# Antibody variants against a nucleotide modification associated domain-containing protein

Target, nucleotide modification associated domain-containing protein: MESIDRDRLLRLHTEMTKEARSLMEAKNHDYSGGKDASDPFLNFTRVEKLGITDTKTGFLVRMTDKISRLITFCRNGTFKTKDEALKDTILDLINYSVLLYAYSQTEKDDYKE

Starting antibody, numbered sequentially along each chain: VH: EVQLVESGGGLVQPGGSLRLSCAASGFTVRNNIIHWVRQAPGKGLEWVGLINQKKGITIYDPKFQDRATISADNSKNTAYLQMNSLRAEDTAVYYCARSLQLVFDYWGQGTLVTVSS VL: DIQMTQSPSSLSASVGDRVTITCRASRDIVGALNWYQQKPGKAPKVLIYYILILQEGVPSRFSGSGSGTDYTLTISSLQPEDFATYYCLQTYGLPYTFGQGTKVEIK

Folding the sequences together gives this model.
């Protein structure tokens, strides 16, 4: 069983964060939705805007979906799908983590009311 | 200590109307999302609608849209479901429930509405 | 409307059995799937929310999994207090819709 060395790990970190940034830019617009009817998250953002759910918890729901996918991959004993499917899931988790943090900063500003 | 208590059920003739109450304690109706869910005898659960009183928002399943009204009275900490033009298929136990992020974490005991000629 | 189909509609099982209930959505619900337990004469109570998160106080023998259109509730070792009807609920698209229910009965 091979371990990953430190230099390889740091390069992967750089590569993954760079790809995550590019993915966020490509999906563009605000992640609050509402501009593209084909966006599968539009239904979540609509009810967030109506105050039925909140936006930062909406990102937690999206992250839970990705975690469920990772659990399924791990339970199969091997990853039979391509590394790209795993990588896409991880990239989305990185970006949802950033979005959760960003909206928590916005909520602090609104909380003064 | 969160509690919801429905009331106002009973026997109603077809074509009649009924207003159900959902009295809340341990939280305020104004700051929470209240749903109505019904269950016909021996059948499954059916979502009727919701109210966000703070934002002035009500949302209904379209099949109830023209004959159901969900409202709230903040002074009584109570939500209401008004149903009009009742039919036999509206016979059900009606529940109110609070949701947190659309998770129905607290439910009332339900109130039975029987629509019978 | 998003249709939720549970399978099976009912089952008989013995204490200690592993029980699996599935819920299929008519389209991708993006993980907005909750599970409720209802005992006769009682209001439902939430067991699991957003696929896999256990409600406080729910025993660890309950677990959830799935993605897309296919979701599963598992009871790893059935206990006497688990004989009930189980419902999935999708909260992805309005109107919100329950599955038809799965009744778990003692064998």
């Amino acid at each position: 069983m091979e371990s990953i060395d430190r230099d390889r790990l740091l390069r992967l970190h750089t590569e993954m964060t760079k790809e995550a940034r590019s993915l966020m830019e490509a999906k563009n617009h605000d992640y609050s939705g509402g501009k593209d009817a084909s966006d599968p998250f539009l239904n979540f953002t609509r009810v967030e805007k109506l105050g039925i759910t909140d936006t930062k918890t909406g990102f937690l729901v999206r992250m839970t979906d990705k975690i469920s996918r990772l659990i399924t991959f791990c339970r199969n004993g091997t990853f039979k799908t391509k590394d790209e499917a795993l990588k896409d899931t991880i990239l989305d988790l990185i970006n949802y983590s950033v979005l959760l943090y960003a909206y928590s900063q916005t909520e602090k500003d609104d909380y003064k009311e | 200590e969160v509690q919801l208590v429905e009331s106002g059920g009973g026997l109603v003739q077809p074509g009649g109307s009924l207003r159900l109450s959902c009295a809340a304690s341990g939280f305020t109706v104004r700051n929470n999302i209240i749903h109505w869910v019904r269950q016909a005898p021996g059948k499954g659960l059916e979502w009727v609608g919701l109210i966000n009183q703070k934002k002035g928002i009500t949302i209904y399943d379209p099949k109830f849209q023209d004959r159901a009204t969900i409202s709230a009275d903040n002074s009584k900490n109570t939500a209401y479901l008004q149903m009009n033009s009742l039919r036999a298929e509206d016979t059900a136990v009606y529940y109110c429930a609070r949701s947190l992020q659309l998770v129905f974490d607290y439910w009332g005991q339900g109130t039975l509405v029987t629509v019978s000629s | 409307d998003i249709q939720m189909t549970q399978s099976p509609s009912s089952l008989s099982a013995s204490v200690g059995d592993r029980v699996t209930i599935t819920c299929r959505a008519s389209r991708d619900i993006v993980g907005a799937l909750n599970w409720y337990q209802q005992k006769p004469g009682k209001a439902p109570k939430v067991l699991i929310y957003y696929i896999l998160i256990l409600q406080e106080g729910v025993p660890s023998r309950f677990s959830g999994s799935g993605s897309g259109t296919d979701y599963t509730l598992t009871i790893s070792s059935l206990q006497p207090e688990d004989f009930a009807t189980y419902y999935c609920l999708q909260t992805y698209g309005l109107p919100y819709t329950f599955g038809q229910g799965t009744k778990v009965e003692i064998k």

All structures and changes in binding described here are computed predictions, not measurements.

## CDR-L1 and the heavy-chain loops

Q: Is the predicted effect of light-chain V30→D on affinity positive, negative, or null?

A: Strongly negative. In CDR-L1, valine rests against target F41 and F44, while the mutant has no reliable pose. Placing a carboxylate against these rings is probably costly.

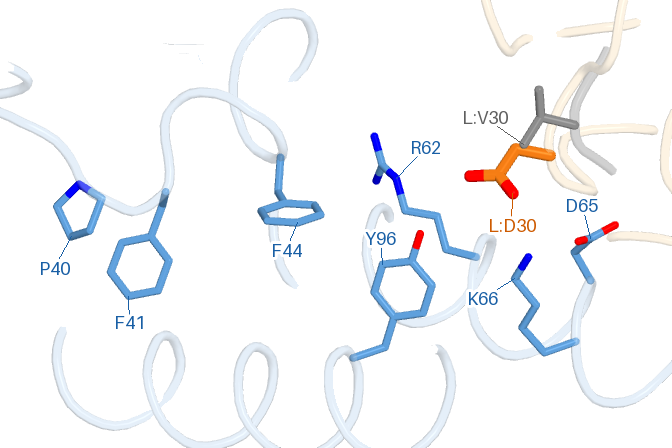
Light-chain V30→D near target F41 and F44, with the old side chain gray, the new one orange and target residues blue. In every panel, a dashed line is a polar contact in that particular model; only those that persist from model to model count as bonds in the text.

Q: Is heavy-chain L50→V + I57→A + Q101→R + light-chain V30→K predicted to bind better or worse than the baseline?

A: Better, and it becomes the baseline. The smaller CDR-H2 residues at 50 and 57 still touch target I52 and L50, respectively. In CDR-H3, arginine turns glutamine's hydrogen bonding with target D54 into a salt bridge and hydrogen-bonds to T57. Light-chain K30 leaves the phenylalanines for target R62. No single change can be credited.

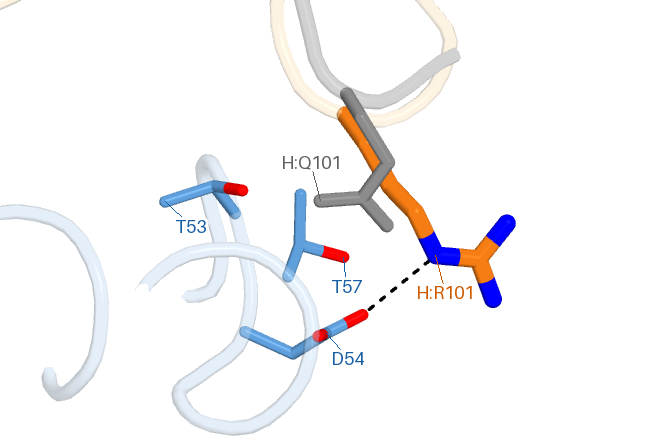
Heavy-chain Q101→R with target T53, D54 and T57.

## CDR-L3 and the target helix at R46

Q: Does light-chain L94→I give the target a stronger predicted partner?

A: No, an equivalent one, so leucine stays. Both isomers lie against target V47, and heavy-chain I59 now reaches it too, without evident benefit.

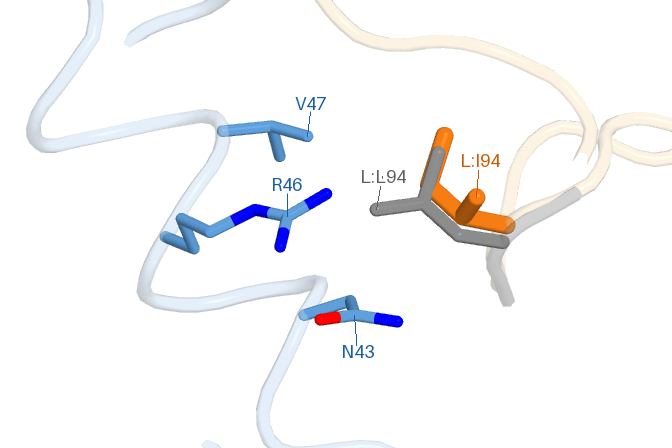
Light-chain L94→I with target N43, R46 and V47.

Q: Would light-chain G93→D be a gain or a loss for predicted binding?

A: A gain, and it is carried forward. Glycine has no lasting contact, whereas aspartate forms a salt bridge with target R46, and neighboring light-chain Y92 settles against target T45. These additions seem to outweigh lost contacts, including the bridge from heavy-chain R101 to target D54.

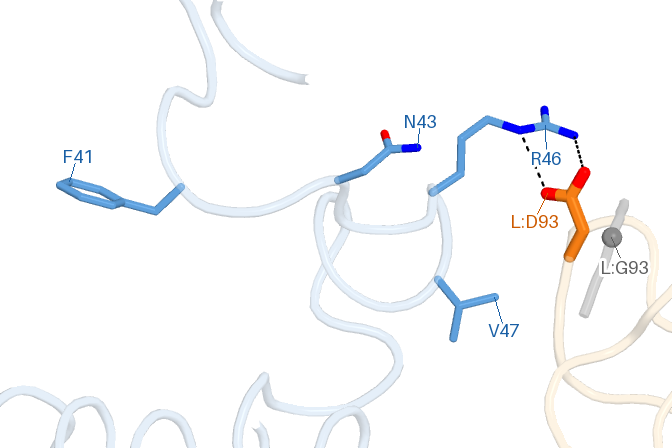
Light-chain G93→D with target N43, R46 and V47.

Q: What is the expected effect of light-chain T91→V on binding?

A: It is expected to diminish binding. Threonine only grazes target V47, and valine only grazes F44. The cost may be indirect: light-chain Y92 loses target T45, and light-chain K30 sits close to the like-charged target R62.

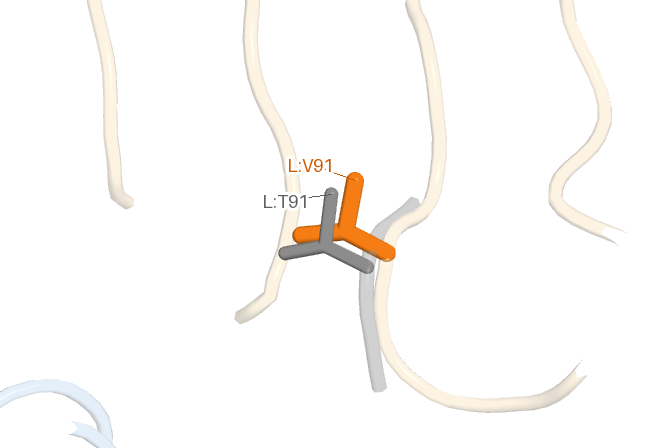
Light-chain T91→V, with no target residue near enough to draw.

## The surface around target I52 and V61

Q: Would heavy-chain I33→L + N52→T + S99→M + light-chain A32→V disrupt predicted binding?

A: Yes, it is weakened. Heavy-chain L33 fits more closely against target I52, and light-chain V32 against target F44 and V61, while heavy-chain M99, like serine, hardly reaches I52. However, threonine in CDR-H2 gives up asparagine's hydrogen bonds to the backbone of target L50 and G51. That loss may outweigh the added packing, though it is not tested alone.

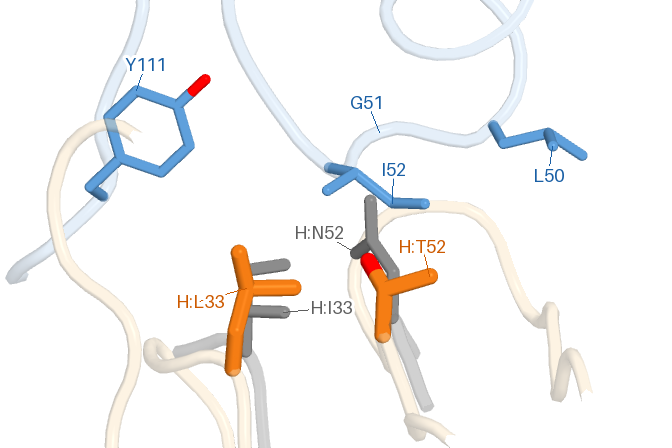
Heavy-chain N52→T and I33→L with target L50, G51 and I52.

Q: Is the modelled effect of heavy-chain L100→R + L102→F + light-chain Y50→K + I53→V positive, negative, or null?

A: Strongly negative, with no dependable pose. In the baseline's CDR-H3, L100 leans on target Y111, and L102 on T53 and T57. In CDR-L2, Y50 covers target L60, V61 and T64, while I53 has no stable contact. Replacing two packing residues with charges plausibly hurts, but the culprit is unresolved.

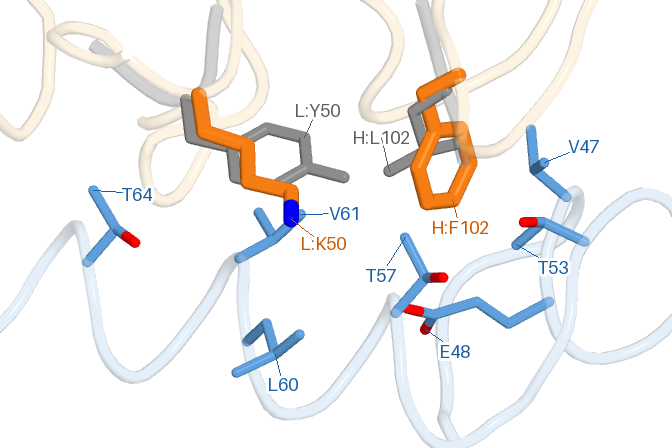
Heavy-chain L102→F and light-chain Y50→K with target T53, T57, L60, V61 and T64.

Q: Does light-chain L94→F leave predicted binding better or worse?

A: Neither; it looks about equal, and leucine is retained. Phenylalanine keeps the backbone hydrogen bond to target R46 and the packing on R46 and V47, and also reaches I52. This CDR-L3 position appears to accept several hydrophobic shapes.

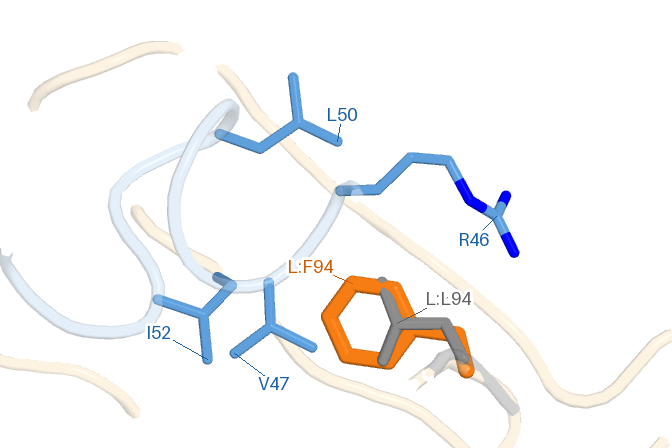
Light-chain L94→F with target R46, V47, L50 and I52.

## The heavy-chain loops and CDR-L3

Q: Does heavy-chain N31→E + H35→V + R101→L + light-chain Y92→W make a stronger partner in the model?

A: No, a far weaker one, which cannot be placed with confidence. The original CDR-H1 residues at 31 and 35 only skim the target. Heavy-chain R101, by now paired with target D109, and light-chain Y92, against target T45, have more to lose. Removing the charge or enlarging the ring could be responsible.

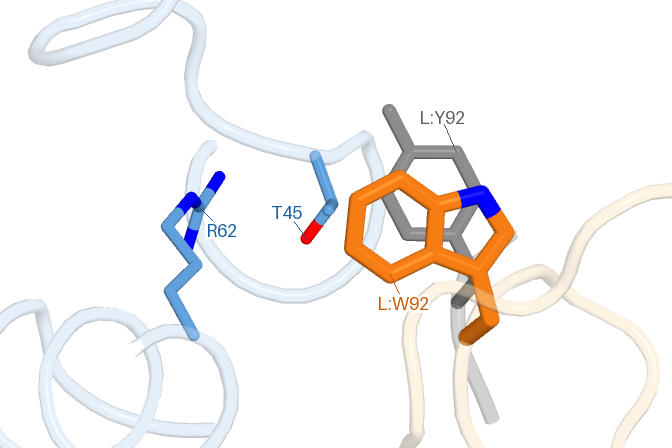
Light-chain Y92→W with target T45 and R62.

Q: Would light-chain Y96→W be a computed gain or loss for binding?

A: A gain, and it joins the baseline. Tyrosine falls just short of target V47 and I52, whereas tryptophan packs against both. Heavy-chain I33 and A57 also regain target I52 and L50, respectively. The larger ring probably fills space over this hydrophobic patch.

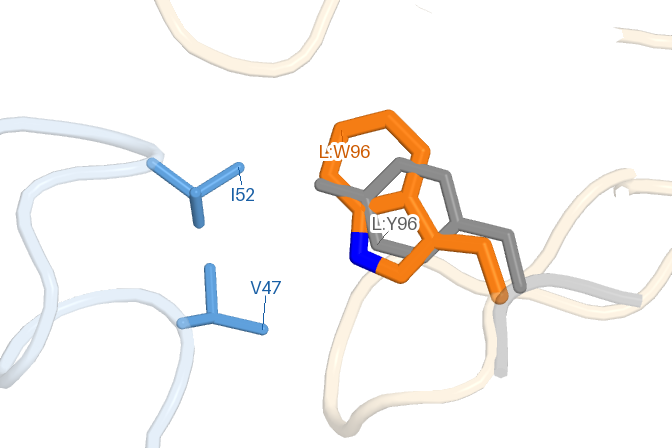
Light-chain Y96→W with target V47 and I52.

Q: How is heavy-chain N31→I + R101→D + L102→F + light-chain I51→F expected to affect binding?

A: It should diminish binding greatly, and the antibody adopts a different pose. Heavy-chain 101 swaps target D109 for a salt bridge with R62, and heavy-chain 102 moves from target T53 and T57 to R46 and V47. Light-chain 51 loses target D65 and S68, while heavy-chain 31 remains marginal. The charge reversal may contribute, but the changes cannot be separated.

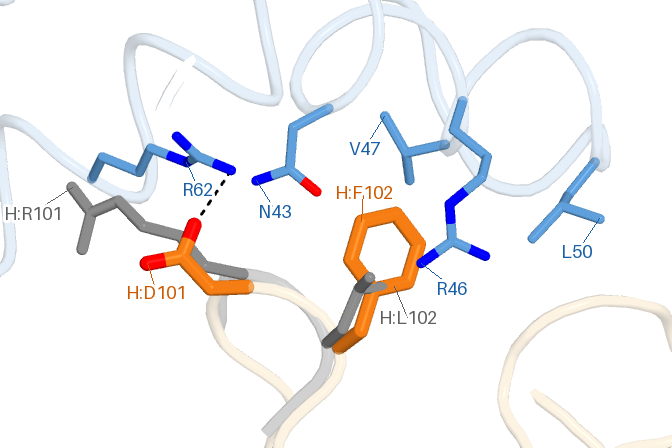
Heavy-chain L102→F and R101→D with target R46, V47 and R62, the old binder overlaid on the new pose.

## The light chain beside target D65

Q: Would light-chain G31→E disrupt binding in the model?

A: Yes, severely, and no credible pose emerges. This CDR-L1 glycine just brushes target V61 and D65. Glutamate would probably crowd the helix and repel D65.

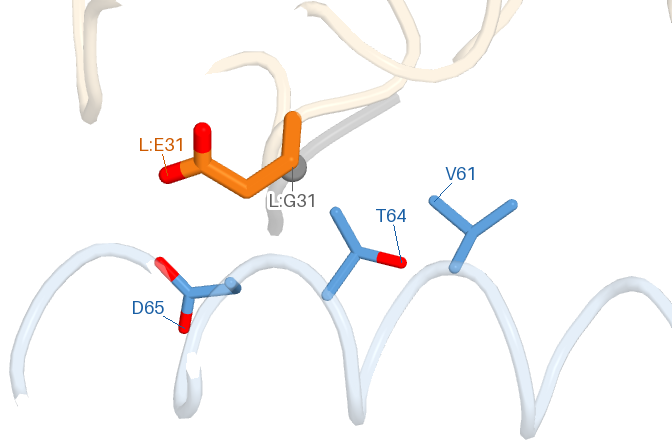
Light-chain G31→E with target V61, T64 and D65.

Q: Is the predicted effect of heavy-chain I59→D + light-chain G31→S + I51→Q + D93→G positive, negative, or null?

A: Negative, despite new polar contacts. Heavy-chain D59 keeps target L50 and adds a salt bridge with R46, and light-chain S31 hydrogen-bonds to target D65. Light-chain Q51 trades packing on target D65 and S68 for a hydrogen bond to S68. Light-chain 93 loses its contact, at this stage with target T45. Since aspartate helped there on its own, its removal is a likely contributor.

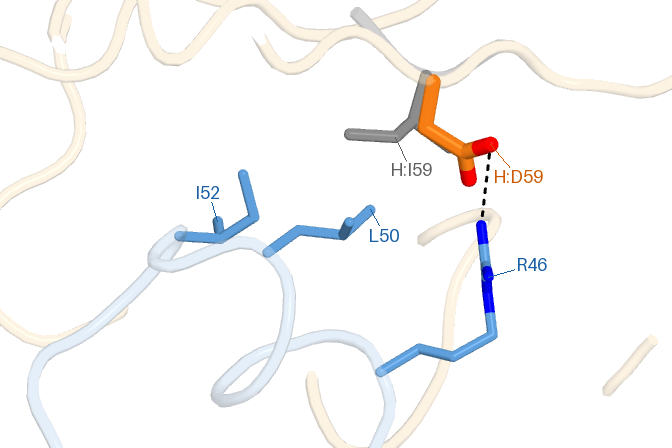
Heavy-chain I59→D with target R46, L50 and I52.

## The heavy chain and the target's C-terminal tail

Q: With heavy-chain N32→L, is binding predicted to be better or worse?

A: Neither; it is much the same, so asparagine stays. This CDR-H1 residue scarcely meets target K112, and leucine finds no regular partner, so little seems to be at stake.

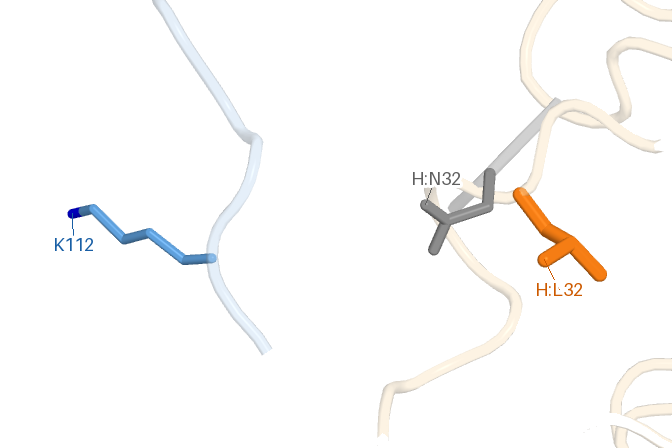
Heavy-chain N32→L with target K112.

Q: Does heavy-chain R101→P give the target a stronger predicted partner?

A: No, a far weaker one. Proline lies against target T53 and T57 but forfeits the salt bridge with D109, and it may also constrain CDR-H3. Light-chain D93 shifts from target T45 back to R46, which evidently does not compensate.

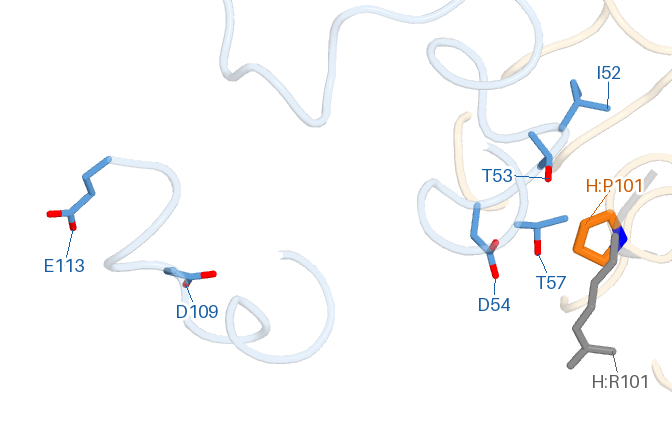
Heavy-chain R101→P with target T53, T57 and D109.

## The assembled interface

The best design carries heavy-chain L50→V + I57→A + Q101→R and light-chain V30→K + G93→D + Y96→W. It is predicted to bind far better than the start, with moderate confidence in the modelled interface.

Final sequences: VH: EVQLVESGGGLVQPGGSLRLSCAASGFTVRNNIIHWVRQAPGKGLEWVGVINQKKGATIYDPKFQDRATISADNSKNTAYLQMNSLRAEDTAVYYCARSLRLVFDYWGQGTLVTVSS VL: DIQMTQSPSSLSASVGDRVTITCRASRDIKGALNWYQQKPGKAPKVLIYYILILQEGVPSRFSGSGSGTDYTLTISSLQPEDFATYYCLQTYDLPWTFGQGTKVEIK

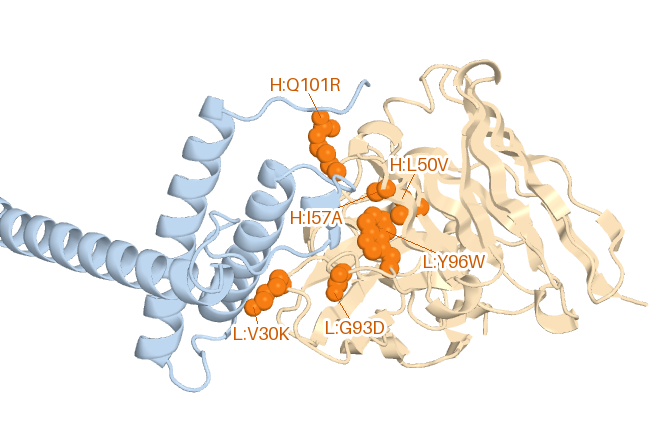
The final complex, with the target pale blue, the binder pale orange and side chains that differ from the start as orange spheres.

The predictions favor hydrophobic cover for target V47, L50 and I52, supplied by light-chain W96 and heavy-chain I33, V50, A57 and I59. Leucine, isoleucine and phenylalanine serve about equally at light-chain 94. They also favor aspartate at light-chain 93, beside target T45 and R46, threonine at light-chain 91, and arginine at heavy-chain 101, facing target D109.

Other contacts look worth keeping, though they are changed only in groups. Heavy-chain N52 hydrogen-bonds to the target backbone, and heavy-chain L100 and L102 pack on the target's tail and on T53 and T57, respectively. Light-chain Y50 and I51 lie along the target helix from L60 to S68, and light-chain Y92 sits against target T45.

The predictions disfavor aspartate at light-chain 30, glutamate at light-chain 31 and proline at heavy-chain 101, and extra contacts do not reliably make up for losing established ones.